# Shaping a nanobody against a DUF4085 family protein

The target is a DUF4085 family protein: MQFLEPYFDWPDVSMDELNKYYKAYEYHLRRVWHRFNSYTCSVFLGDMFHDSKLIDIELSKVAGMEKTVLILTFQLYDGDIRYSFYEGVKQLDGHFLFNQGMYDAYGTYDMYDLLPDILLSECTIEAGLCRHEYRFVDDMRLVILSESVVIKDTVPMYL

The starting nanobody, numbered sequentially along its chain, is: QVQLVESGGGSVQAGGSLRLSCAASGSTSSIYKTGWYRQAPGKQRELVAAILRSGVTLYADFVKGRFTISRDNAKNTVYLQMNSLKPEDTAVYYCKARWSAIVLNPDENQYWGQGTQVTVSS

This is the structural model for those sequences.
Amino acid sequence: MQFLEPYFDWPDVSMDELNKYYKAYEYHLRRVWHRFNSYTCSVFLGDMFHDSKLIDIELSKVAGMEKTVLILTFQLYDGDIRYSFYEGVKQLDGHFLFNQGMYDAYGTYDMYDLLPDILLSECTIEAGLCRHEYRFVDDMRLVILSESVVIKDTVPMYL
Amino acid sequence: QVQLVESGGGSVQAGGSLRLSCAASGSTSSIYKTGWYRQAPGKQRELVAAILRSGVTLYADFVKGRFTISRDNAKNTVYLQMNSLKPEDTAVYYCKARWSAIVLNPDENQYWGQGTQVTVSS
């Protein structure tokens, strides 16, 4: 992570020091605010993935368009559902996505039974692309590099 | 292999109700997610509702509490109860099953039913 990496060093890093890193991230998000809709911005600013469970990952085709879209489904702590919708995916990185043995184990159990909760996420801009990184409680990570990201509380129309 | 048999479609007046069924047979592999999708003429196929192995349910915003997805594990059957039907609900409704929580190839790890027509008259 570019801004929030020190959050993984708590309690060796004070909350006052961590707040400085969060303010730098907040400033970054305000500089790139035009890249996102207002709801998506509010989710990033509020760290609204904290304590959520990743329960579904689907790469889907858009009918009549040559684009694919990545859809992440999260169950929030209160039981509500949140979706992350990515268009123009250029890179998808996560240990658990490419471990065939681990992937077969997920097919036997629900994914959130095998993955810890989301600790936090960070969205940055790299070479004009959105870089969205999720960190899990056990230091696992998921990174998406895409042309766009939109956060939704309703099912995306593309499935 | 998994086979999906859909039933319960038909014609109904606006404000009426229908119950769709999706019976799964074949492979003993656990299904992770079963979903109902619909496609109206000239529109893209869209998710209506889904149920995960855990029992978590997902609904499209246009459902607005009118539809309920449920599962009978003893029968390997997933139901879509559709109440307060509107003419705009007219579509072919498809059942889809997935055995993996992660789909990185849209053409793999999933089975589609044949579809059932739902027609809602004014």

All structures and outcomes here come from computational prediction, and none has been measured in an experiment.

## The target's acidic strand and nearby residues

What does the swap K33R do in the binder's CDR1, where lysine forms salt bridges with D56 and E58 on a target strand? The prediction puts this candidate level with the starting design, which remains the running best. Arginine pairs with the target's D56 but no longer with E58, and keeping the positive charge is probably enough.

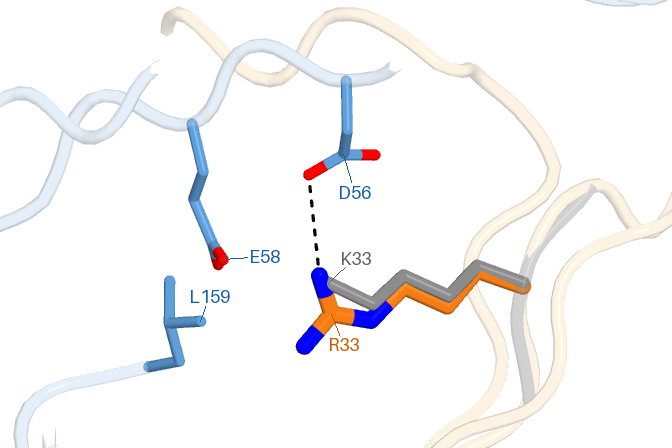
The binder's K33R beside target D56, E58 and L159, with the old side chain gray, the new one orange and target residues blue. These views use one predicted model apiece and draw its polar contacts as dashes; only those that persist from model to model count as bonds in the text.

The binder's R53, in CDR2, hydrogen-bonds to the target's loop backbone at G107 and Y109, so how does R53K fare? It comes out about even with the running best. Lysine only grazes the target's T108, and the binder's I102 loses contact with target Y103. The original hydrogen bonds seem dispensable here, but the swap is not kept.

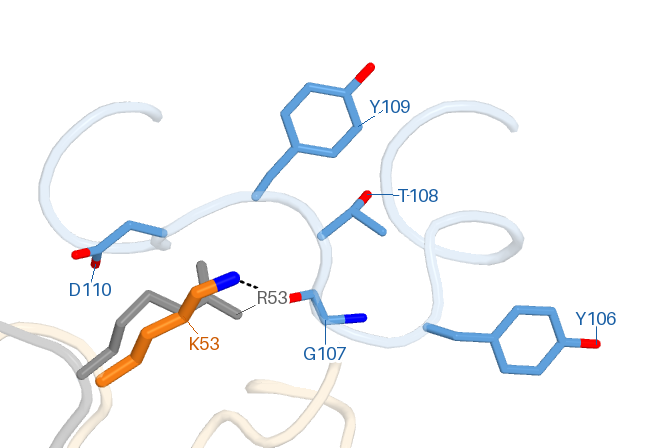
The binder's R53K beside the target stretch from Y106 to D110.

What about S100V in CDR3, where the binder's serine rests against the target's Y103? Again the prediction hardly moves, and the running best stands. Valine finds no lasting contact, while the binder's R98 trades its salt bridge with target E58 for a hydrogen bond to the backbone of target I57. Position 100 appears to contribute little through its side chain.

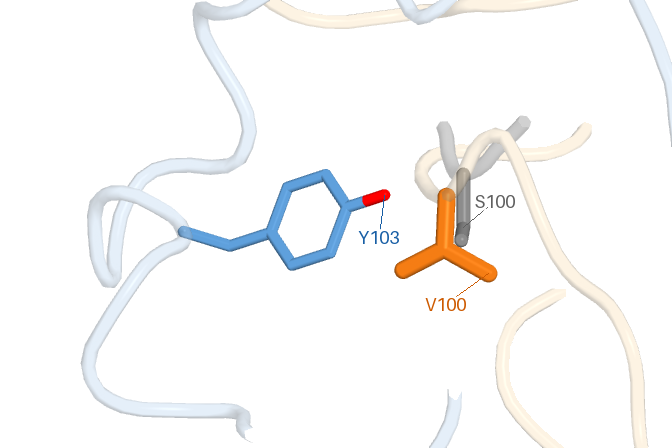
The binder's S100V near target Y103.

## CDR2 and the target's strand surface

The binder's L58 lies against T73 and I81 on the target's strands. What happens with L58N? This candidate comes out behind the running best, with no reliable pose to inspect. Asparagine is close to leucine in size but polar, so it probably makes a poor partner for the nonpolar surface around the target's I81.

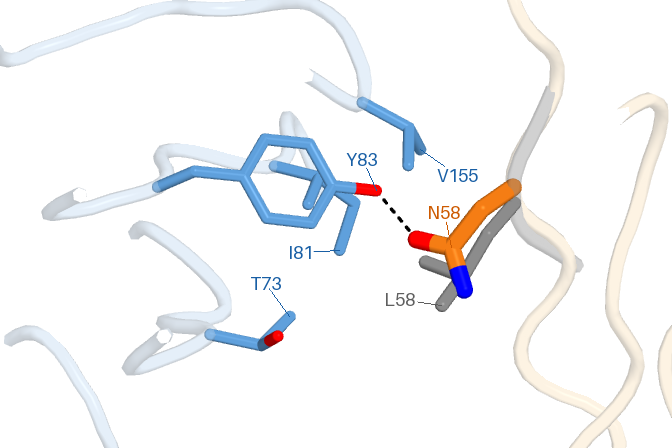
The binder's L58N with target T73, I81, Y83 and V155.

How does R53L/L58S/D107P compare, replacing the binder's arginine at the target's G107 and Y109, its leucine on target T73 and I81, and a CDR3 aspartate with no stable contact? It falls far behind in the prediction, and its placement is uncertain. Another polar residue at binder position 58 is a plausible cause, though the other swaps could share the blame.

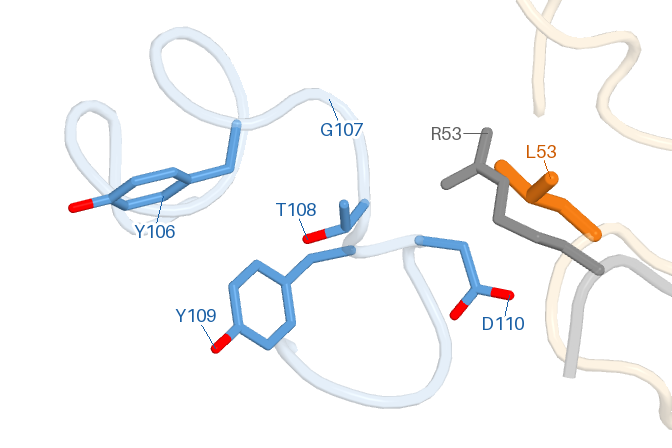
The binder's R53L, one swap of this candidate, beside target Y106 through D110.

## CDR1 and CDR3 along the target's I55 to K61

In CDR3, the binder's P106 sits against the target's S60. Does P106A change anything? The candidate ties, roughly, with the running best and is not carried forward. Alanine just brushes the target's L59, which suggests that neither the proline ring nor its contact with S60 is essential.

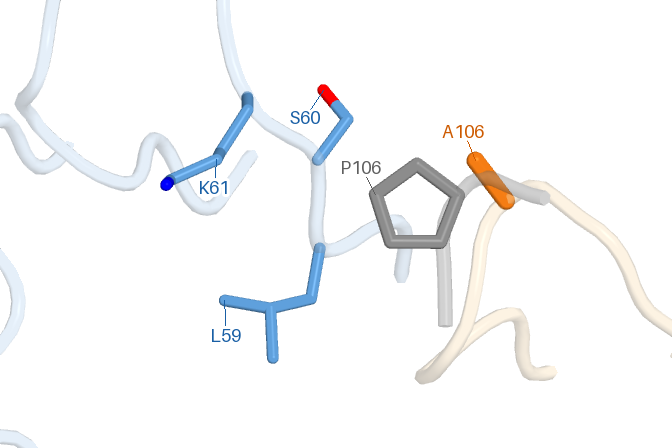
The binder's P106A near target L59, S60 and K61.

What if K33Y puts an aromatic ring where the binder's lysine pairs with the target's D56 and E58? The prediction places it far behind the running best and settles on no trustworthy pose. Tyrosine is bulky and uncharged. Since arginine is tolerated here, the likely problem is the loss of a flexible positive side chain facing the acidic pair.

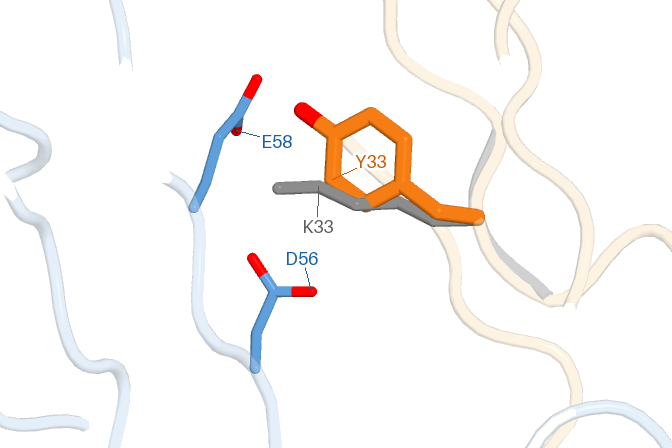
The binder's K33Y at target D56 and E58, with the variant laid onto the earlier design's pose.

The binder's Y32 hydrogen-bonds to the backbone of target I55 and leans on D110, and its K33 pairs with target D56 and E58. Its V103 rests on target E58 while bonding backbone to backbone with target I57 and L59. Where does Y32L/K33R/V103D land? Far behind the running best, without a dependable predicted pose. K33R alone is neutral, so suspicion falls on the others: leucine lacks tyrosine's ring and hydroxyl, and aspartate may be repelled by the target's E58.

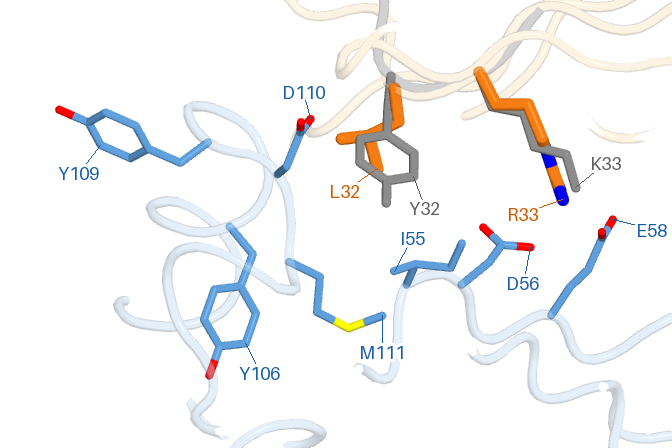
The binder's K33R and Y32L, laid onto the earlier design's pose, with target residues including I55, D56, E58 and D110.

What comes of S100G/A101P/V103S, all in CDR3? The binder's S100 touches target Y103, its A101 meets target M111 and the backbone of I57, and its V103 runs along target I57, E58 and L59. This candidate comes out ahead in the prediction and becomes the running best, with all three swaps carried forward.

Glycine makes no lasting contact. Proline keeps the contact with target M111, and its backbone now hydrogen-bonds to target Y112 instead of I57. Serine preserves valine's contacts and adds a hydrogen bond to the backbone of target L59. Elsewhere, the binder's L52 reaches target D56 and its P106 reaches target L59, while its Y32 loses the bond to target I55 and its I102 leaves target Y103. A flexible glycine beside a rigid proline may seat the loop better, but no swap can be credited alone.

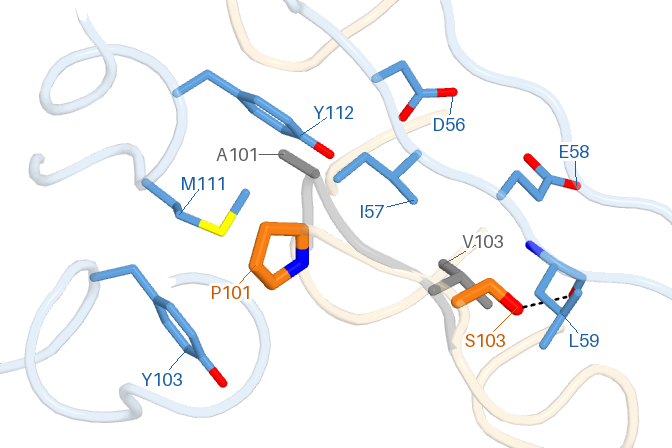
The binder's A101P and V103S among target D56 through L59, Y103, M111 and Y112.

How does K33I/I102V/S103E fare, given that the binder's K33 pairs with target D56 and E58, its I102 nestles against target I57, L97 and M111, and its S103 follows target I57 through L59? It trails the new running best by a wide margin, and the prediction cannot place it with confidence. Removing a positive charge and adding a negative one near the acidic strand probably both hurt, and the shorter valine may fill its nonpolar niche less well.

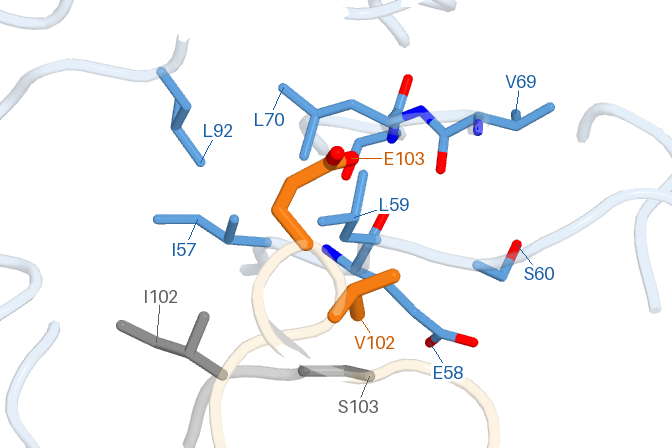
The binder's I102V and S103E, laid onto the earlier design's pose, with target residues including I57, E58, L59 and L92.

What does S103I do alone, replacing the binder's serine that touches target E58 and hydrogen-bonds to the backbone of I57 and L59? The candidate ends up behind the running best. Isoleucine rests on target I57, but the hydrogen bonds are gone. The binder's I102 also loses target M111 and its P106 loses target K61, although its Y32 regains target I55 and its Y37 meets target L159. Both valine and serine allow the backbone pairing, so the larger isoleucine may be nudging the loop away.

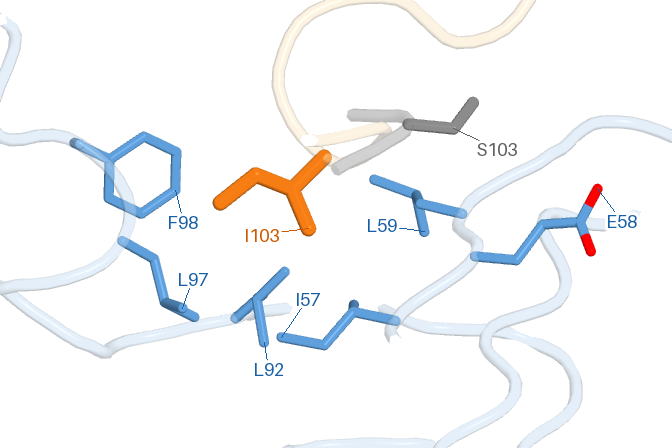
The binder's S103I with target I57, E58, L59, L92, L97 and F98.

The binder's R98, in CDR3, also forms salt bridges with the target's D56 and E58. What is the effect of R98T? The prediction drops it far behind the running best. Threonine holds no stable contact, and the loop loosens: the binder's P101 loses its bond to target Y112, its I102 leaves target L97, and its S103 unpairs from target I57. New contacts elsewhere, such as binder L104 on target F98, do not compensate. Arginine's charge and reach probably anchor CDR3.

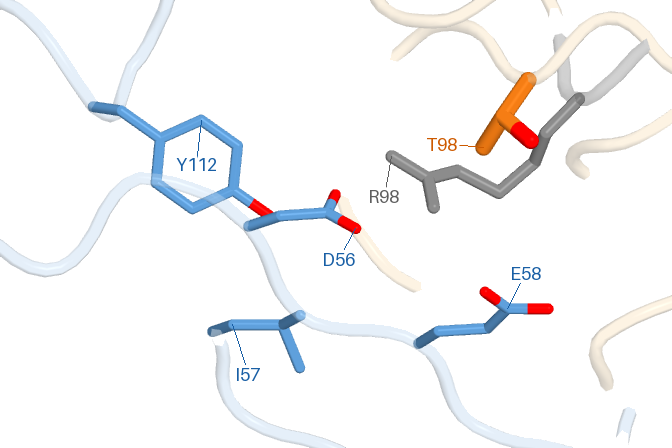
The binder's R98T with target D56, I57, E58 and Y112.

## The CDR2 face and the CDR3 flank

What happens with L52F/L58Y/D107T, when the binder's L52 lies on target I55 and D56, its L58 on target T73 and I81, and its D107 now forms a salt bridge with target K61? This candidate comes out far behind, with no convincing pose. Aromatic rings may be too bulky where the leucines fit, though the swaps cannot be judged separately.

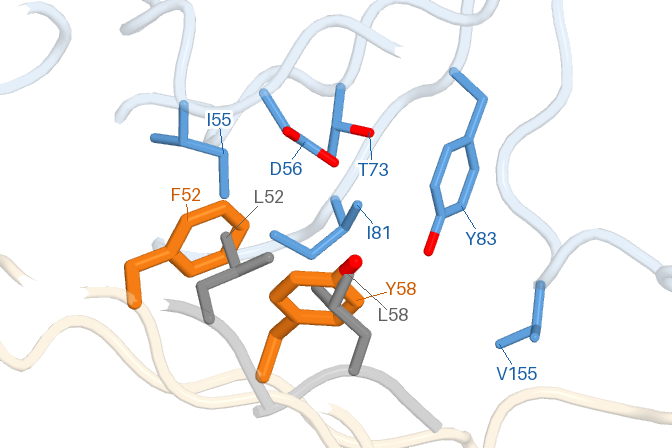
The binder's L58Y and L52F with target I55, D56, T73, I81, Y83 and V155.

In the running best, the binder's R53 hydrogen-bonds to the backbone of target G107, its S54 has no persistent contact, and its D107 pairs with target K61. How does R53K/S54T/D107G do? It lands far behind in the prediction. The new residues only skim the target: lysine at D110, threonine at D110 and D113, and glycine at L59 and S60. The binder's I102 loses target M111, and its S103 loses target E58 and the pairing with I57, despite gains at target L159 and F98. R53K is neutral in the starting design, and these contacts do not single out a cause.

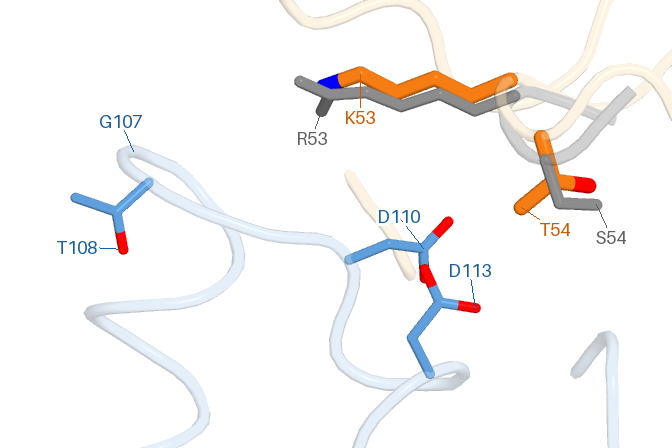
The binder's R53K and S54T near target G107, T108, D110 and D113.

What about L58S/Y59W/P101K, which replaces the binder's leucine on target T73 and I81, a tyrosine grazing target V155, and the proline that meets target M111 and Y112? The candidate sits far behind the running best, its pose unresolved. Serine again removes the nonpolar side chain at binder position 58, and lysine may suit target M111 poorly, but neither explanation is tested alone.

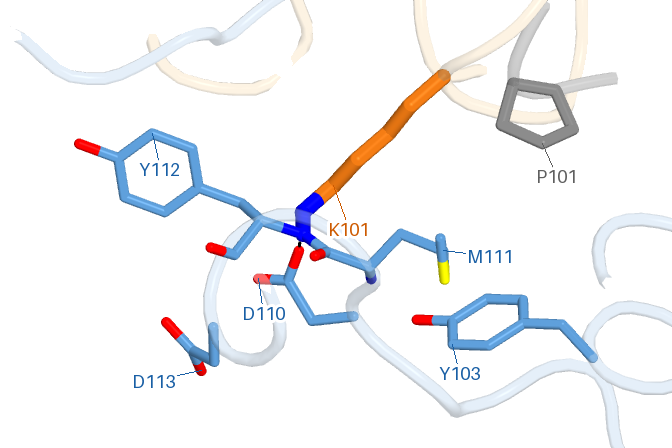
The binder's P101K, one swap of this candidate, near target Y103 and D110 through D113.

How does L58V compare, putting a shorter nonpolar residue where the binder's leucine covers target T73 and I81? It comes out behind in the prediction. Valine makes only glancing contact with target I81, Y83 and V155, although the binder's L104 picks up target L92. Together with the asparagine result, this suggests that the site needs leucine's reach as well as its hydrophobicity.

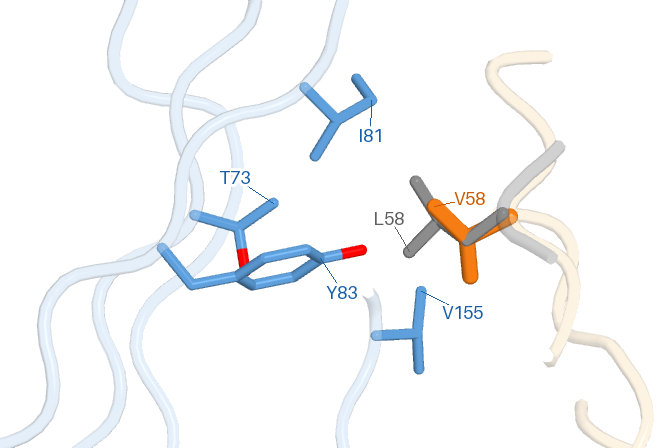
The binder's L58V with target T73, I81, Y83 and V155.

And what does D107G do by itself, removing the binder's aspartate that forms a salt bridge with target K61? This candidate comes out ahead and becomes the running best. Glycine has no lasting target contact. The binder's Y37 gains target L159, while its I102 loses target M111 and its S103 loses target E58. These contacts do not explain the gain; added loop flexibility or less negative charge near the acidic strand might. The result also suggests that the setback with R53K/S54T/D107G arises from the CDR2 swaps or from the combination.

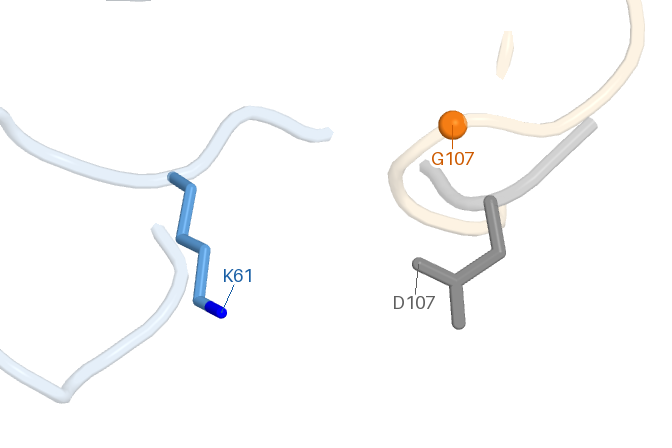
The binder's D107G near target K61.

## What this target wants from a binder

The overall best design carries S100G/A101P/V103S/D107G: QVQLVESGGGSVQAGGSLRLSCAASGSTSSIYKTGWYRQAPGKQRELVAAILRSGVTLYADFVKGRFTISRDNAKNTVYLQMNSLKPEDTAVYYCKARWGPISLNPGENQYWGQGTQVTVSS

It comes out far ahead of the start, with moderate confidence in its predicted interface.

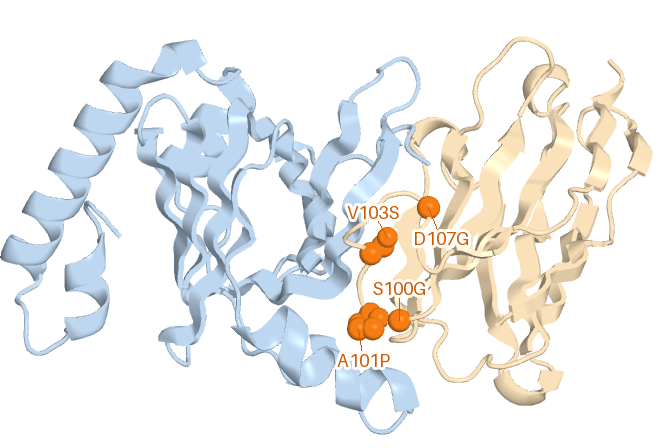
The whole final complex, with the target pale blue, the binder pale orange and side chains that differ from the start as orange spheres.

The predictions favor long, positively charged side chains facing the target's D56 and E58: lysine or arginine at binder position 33, and arginine at 98. They also favor leucine at binder position 58, against target T73 and I81. The binder's L52 on target I55 and D56, I102 on target I57 and L97, and Y32 on target D110 and Y112 complete the core of the modelled interface, though none is tested alone.

In CDR3, the favored combination is glycine at 100, proline at 101 against target M111 and Y112, a small serine at 103, and glycine at 107. The salt bridge to target K61 appears expendable.

The predictions argue against uncharged residues at binder positions 33 and 98, polar or shorter ones at 58, and isoleucine at 103. Acidic residues at 103 and aromatic rings at 52 and 58 also look risky, although that evidence comes only from combined swaps.